Engineer: The target is ribosome maturation factor RimP from Cytophaga: MSKQELEIKTYVSDLLQERAELFLVDIAFSGTHSRRKILVILDKDSGILIDECGEFSRALGNLIEENNLFGDNAYVLEVSSPGMDRPLLVSRQYKRRIGNTLSFLLNDGTQFDAVLESVSEEGVVVMPAPQKVKKSNKKEAVVDVAIEPRKLRFEEIKKCNLIVSFK

The starting minibinder is: MKFKKIKKVEDKDKYVAYVNENGKLELKEGAELVDSDELGLSFVIDSEEIADEITDVYMKYFLPIEPKATLRFRLKDGSKSFIREVRR

All structures, and all judgments of whether binding rises, falls or holds, are computed rather than measured.

In the first round, binder mutations Lys80Gln/Phe82Trp/Arg88Tyr would impair recognition of the target. True or false?

Analyst: True; predicted recognition is far worse. Beforehand, binder strand residues Lys80 and Phe82 rest against the target, at Gly83 and at Glu78 and Ser80 respectively, while loop residue Arg88 only grazes it. The variant has no reliable bound pose, so no single mutation can be blamed.

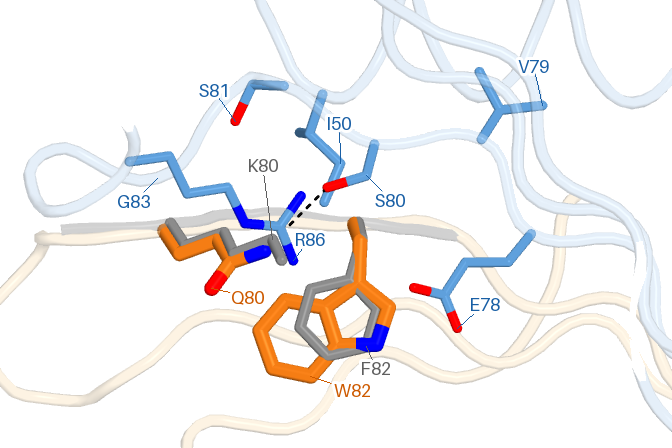
Binder Phe82Trp and Lys80Gln near target Glu78, Ser80 and Gly83, with old side chains gray, new ones orange and target residues blue. Each close-up shows one of several predicted models, with close polar atoms joined by dashes; the text follows the consensus of the predictions, so the two can differ.

Engineer: How would you describe the impact of Ile83Val?

Analyst: Strongly positive in the prediction, making this the current lead. Both side chains touch target Ile50, Cys53 and Gly54, and the strand keeps its backbone hydrogen bond to target Val79. Losing one carbon may let the binder settle closer: its Arg74 now reaches target Ile50, and its Glu85 packs against target Leu77.

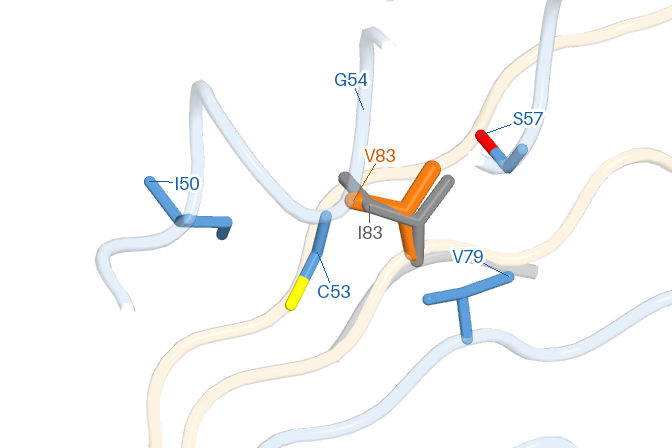
Binder Ile83Val beside target Ile50, Cys53, Gly54 and Val79.

Engineer: Your verdict on Arg72Leu/Glu85Val/Arg87Tyr: a help, a hindrance or neither?

Analyst: A predicted hindrance. Binder Leu72 gains packing against target Ile50, but Val85 loses the hydrogen bond to target Ser57, and Tyr87 cannot form arginine's salt bridge with target Glu65. The bridge from binder Asp56 to target Arg35 also goes. Any of these losses could contribute.

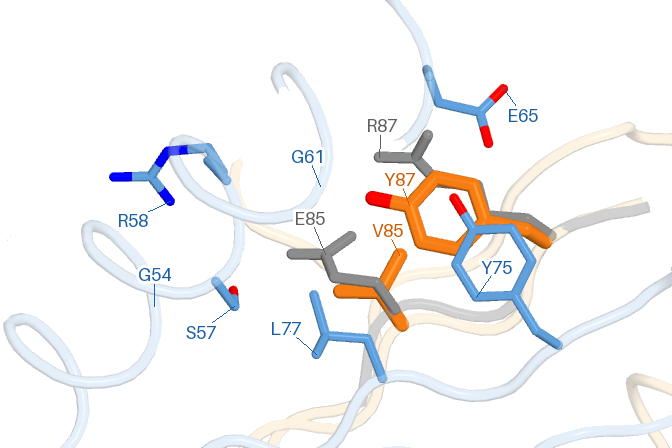
Binder Arg87Tyr and Glu85Val near target Ser57, Glu65, Tyr75 and Leu77.

Engineer: Is Arg74His better than, worse than or the same as the current lead?

Analyst: Worse, as modelled. This binder strand position still touches target Ile50, though binder Arg88 loses contact with target Ala74. The shorter, stiffer histidine may fit less well, but the contacts offer little explanation.

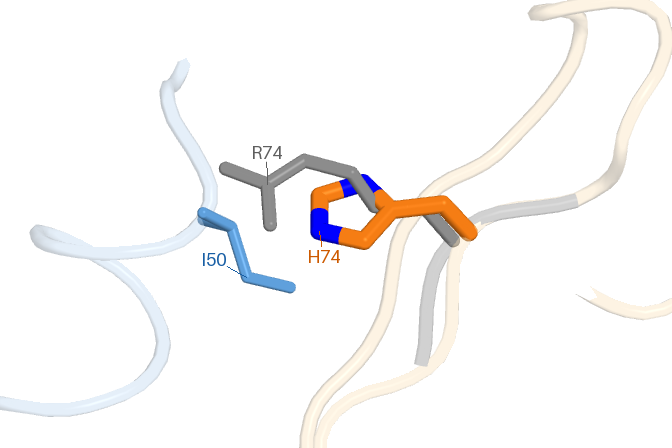
Binder Arg74His beside target Ile50.

Engineer: How does Arg87Met look?

Analyst: Unremarkable, with predicted binding about unchanged, so the lead stays. Methionine gives up the salt bridge to target Glu65 but still lies against target Glu65 and Tyr75, keeping the backbone bond to the latter. The charge therefore seems dispensable.

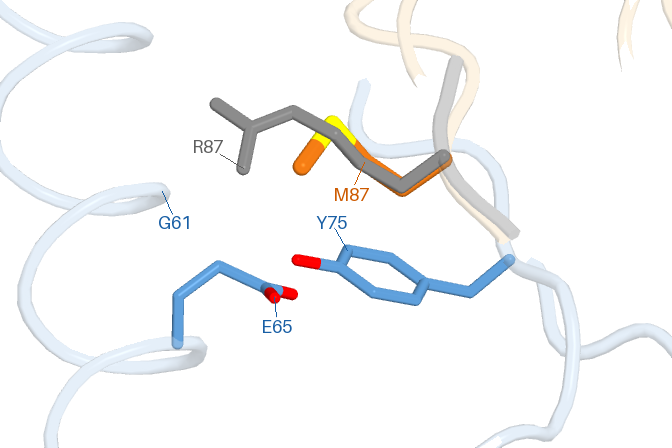
Binder Arg87Met near target Glu65 and Tyr75.

Engineer: Tell me plainly whether Ser79Leu helps or harms.

Analyst: Neither, by the prediction, and it is not kept. In this binder loop, serine only brushes the target. Leucine gains a backbone bond to target Met84 and packs against Met84 and Phe166. Losses elsewhere, including binder Val83's contact with target Ile50, may offset that.

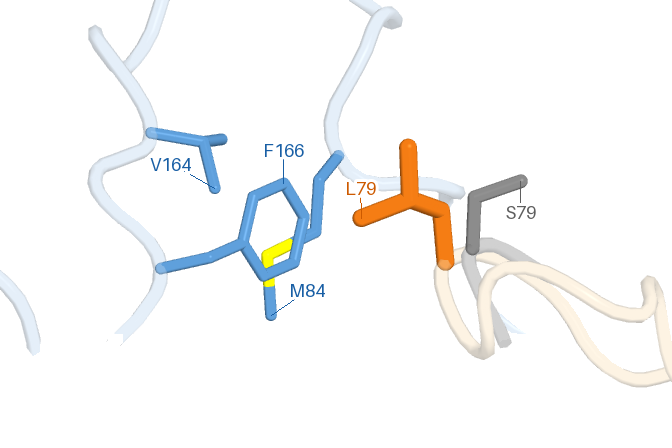
Binder Ser79Leu near target Met84, Val164 and Phe166.

Engineer: Glu85Ile would impair recognition. True or false?

Analyst: False; predicted recognition improves, and Ile85 joins Val83 in the current lead. Glutamate's hydrogen bond to target Ser57 goes, but isoleucine still packs there and keeps the backbone bond to target Leu77. Its beta-branched shape favors strands, which may steady this pairing.

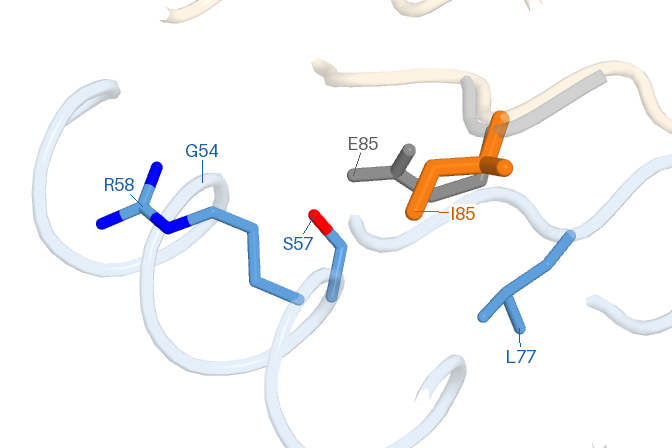
Binder Glu85Ile beside target Ser57, Arg58 and Leu77.

Engineer: What impact would you expect from Ser79Phe?

Analyst: A strongly negative one on computed binding. In the current lead, binder Ser79 touches target Met84 and bonds to its backbone. Phenylalanine loses both interactions and meets target Ser80 as the binder shifts position, suggesting the ring is hard to accommodate in this setting.

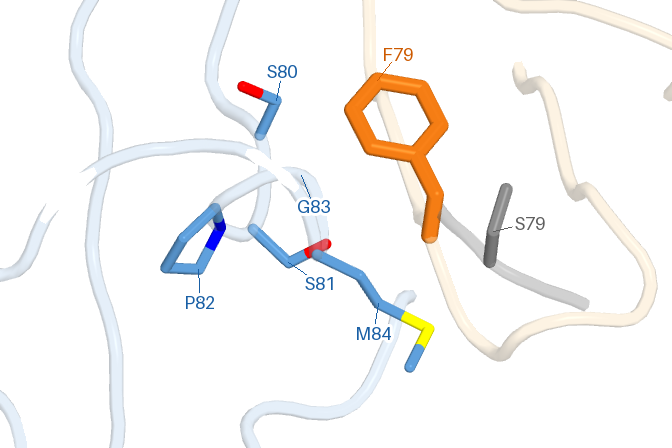
Binder Ser79Phe near target Ser80, Gly83 and Met84.

Engineer: Is Phe82Lys a help, a hindrance or neither?

Analyst: A hindrance, the prediction says. Lysine keeps contact with target Glu78 and Ser80 and even adds a salt bridge to Glu78, but binder Ser79 loses its backbone bond to target Met84. An exposed charge pair may be worth less than the ring's broad surface.

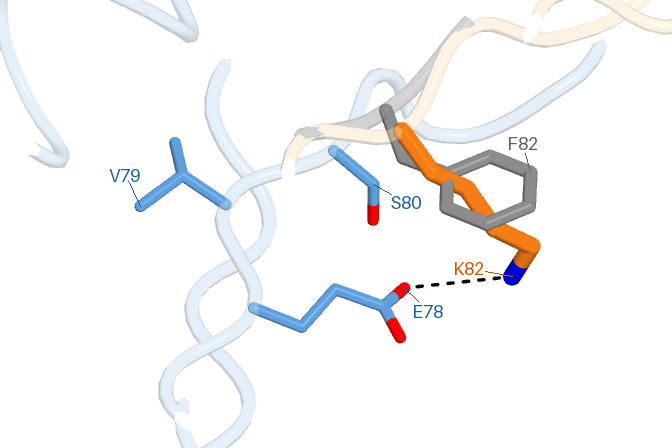
Binder Phe82Lys beside target Glu78 and Ser80.

Engineer: How does Asp56Glu/Val83Ile/Ile85Glu compare with the current lead?

Analyst: Its predicted binding is far worse. Binder helix position 56 keeps its salt bridge to target Arg35, but binder Arg74 leaves target Ile50, and binder Arg72 loses a bridge to target Asp51. Undoing both earlier gains probably explains the drop; the effect of Asp56Glu cannot be separated.

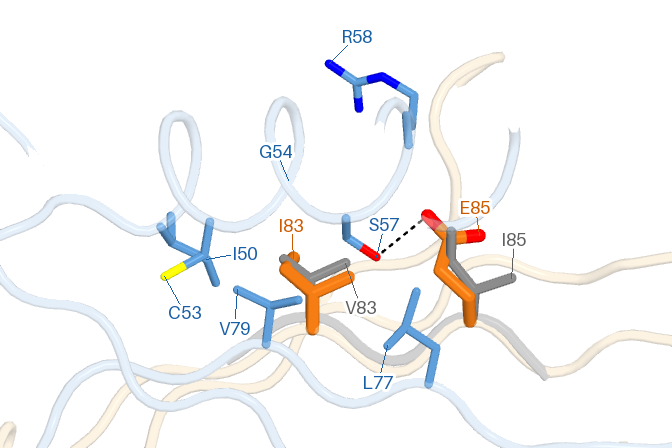
Binder Val83Ile and Ile85Glu near target Ile50, Cys53, Ser57 and Leu77.

Engineer: How does Met59Lys look for binding?

Analyst: About unchanged in the model, and not carried forward. This binder helix methionine leans on target Arg35. Lysine puts a like charge there, and binder Asp56 loses its bridge to that arginine. New packing between binder Leu39 and target Arg58 may compensate.

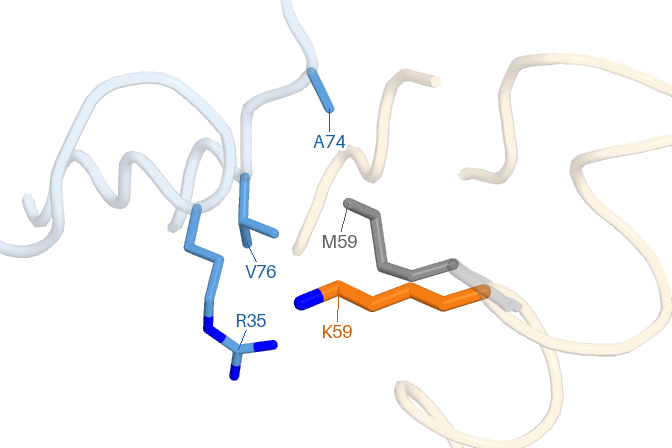
Binder Met59Lys near target Arg35, Ala74 and Val76.

Engineer: Does Val83Phe help or harm?

Analyst: It harms predicted binding greatly. The ring touches target Ile50 and Gly54 but loses Cys53, and binder Arg74 again parts from target Ile50. With valine beating both isoleucine and phenylalanine, space against this target helix appears tight.

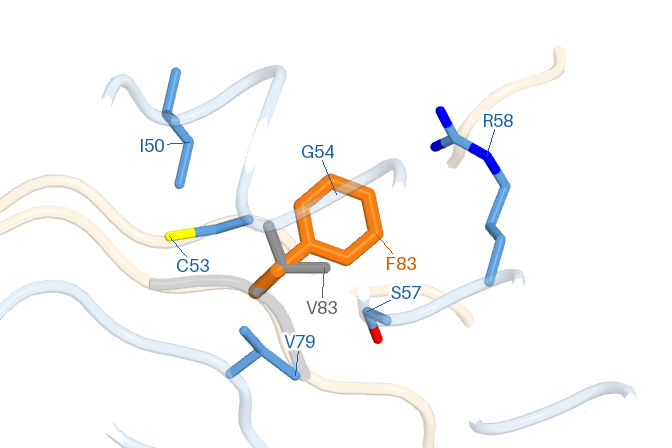
Binder Val83Phe beside target Ile50, Cys53 and Gly54.

Engineer: Arg84Trp would impair recognition. True or false?

Analyst: True, and severely so in the prediction. Binder Arg84 lies across target Val76 and Glu78, forming a salt bridge with the latter. Tryptophan leaves no dependable pose to inspect; lost charge, added bulk or both could be responsible.

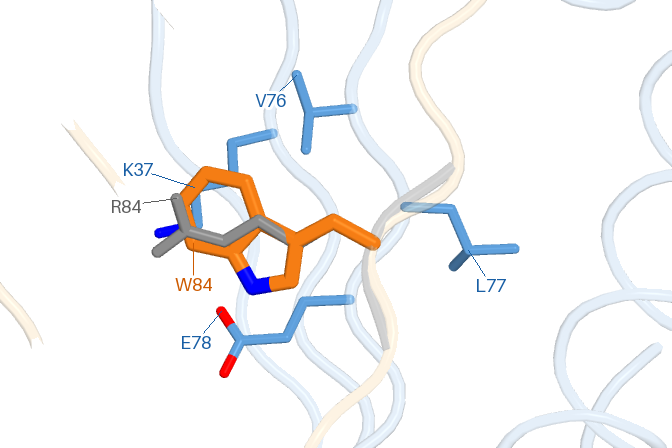
Binder Arg84Trp near target Lys37, Val76 and Glu78.

Engineer: How would you describe the impact of Met59Ala?

Analyst: Negligible, as computed, so the lead stands. Alanine makes no lasting target contact, and the bridge from binder Asp56 to target Arg35 goes, while binder Leu39 meets target Arg58. As with lysine, methionine's contact seems easy to spare.

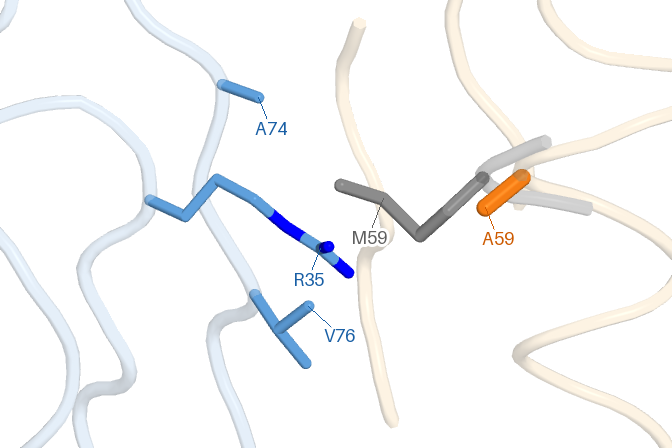
Binder Met59Ala near target Arg35, Ala74 and Val76.

Engineer: What is your verdict on Ile85Met?

Analyst: A hindrance to modelled binding. Both residues touch target Ser57 and bond to the backbone of target Leu77, so the contacts do not explain it. Isoleucine's branching may matter more than hydrophobicity alone.

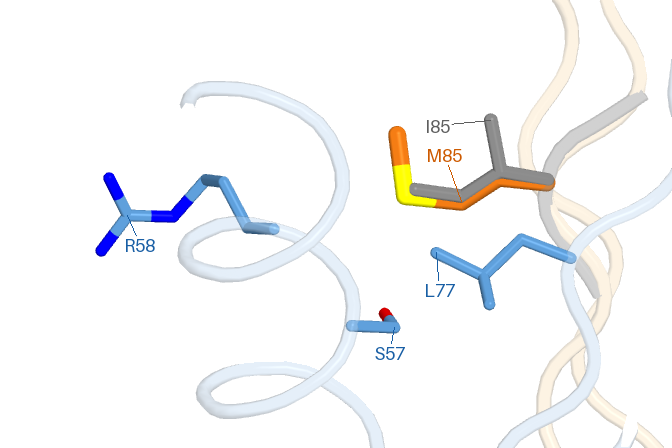
Binder Ile85Met beside target Ser57, Arg58 and Leu77.

Engineer: Is Leu39Met/Lys80Ile/Arg87Tyr better, worse or the same?

Analyst: Predicted to be worse. Binder loop residue 39 gains firmer contact with target Arg58, Ile80 still touches target Gly83, and Tyr87 loses the bridge to target Glu65. Methionine shed that bridge without penalty, so tyrosine's shape or the other mutations may be the cause.

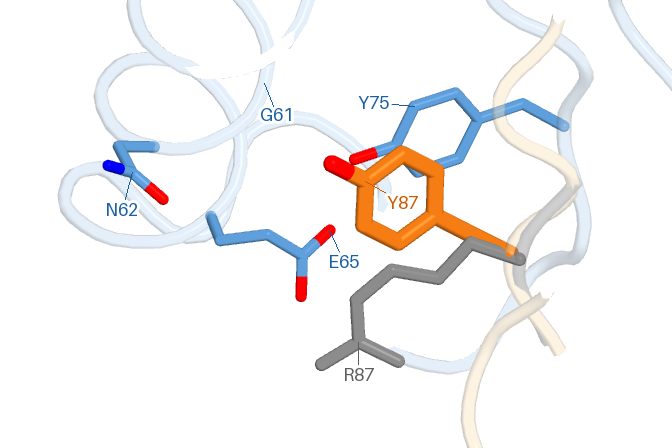
Binder Arg87Tyr near target Gly61, Glu65 and Tyr75.

Engineer: How does Met59Phe/Arg74Glu/Ser79Phe look?

Analyst: Promising: predicted binding improves, and all three enter the lead. Binder Phe59 reaches beyond target Arg35 to Ala74 and Val76, while Glu74 still touches target Ile50. Binder Phe79 keeps the backbone bond to target Met84 and extends its packing to target Asp85 and Val164. Ser79Phe alone fares far worse, so its effect appears to depend on its partners, and none earns sole credit.

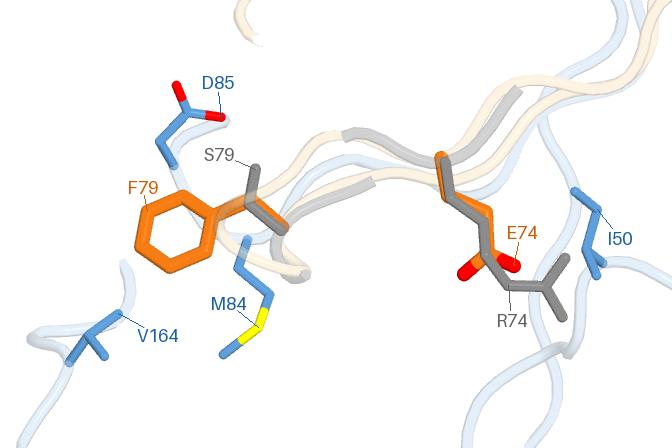
Binder Ser79Phe and Arg74Glu near target Ile50, Met84, Asp85 and Val164.

Engineer: Which design is best overall?

Analyst: That one, with Met59Phe/Arg74Glu/Ser79Phe/Ile83Val/Glu85Ile. It has a confidently modelled interface and is predicted to bind far better than the start: MKFKKIKKVEDKDKYVAYVNENGKLELKEGAELVDSDELGLSFVIDSEEIADEITDVYFKYFLPIEPKATLRFELKDGFKSFVRIVRR

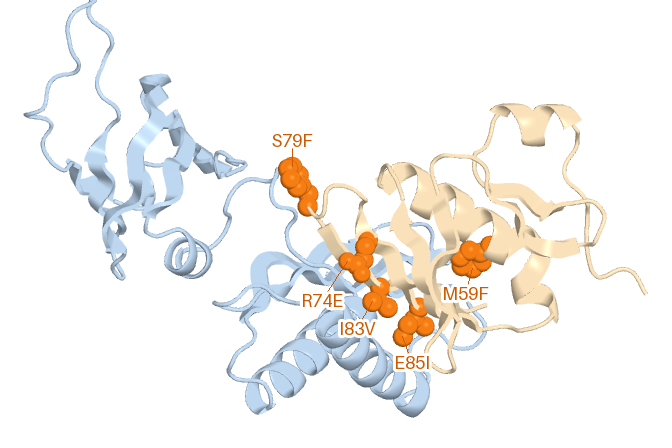
The final complex, with the target pale blue, the binder pale orange and side chains changed from the start as orange spheres.

Engineer: What does this target want from a binder?

Analyst: The predictions favor a strand whose positions 81, 83, 85 and 87 make backbone bonds with target Ser81, Val79, Leu77 and Tyr75. Along that binder strand, they favor small valine at 83, branched isoleucine at 85, and phenylalanine at 82 and arginine at 84 over target Glu78. Position 87 accepts long, flexible arginine or methionine.

At the binder's flanks, phenylalanines at 59 and 79 are favored together with Glu74. The predictions argue against extra bulk at 83, lysine at 82, tryptophan at 84, methionine at 85, histidine at 74, and phenylalanine at 79 on its own.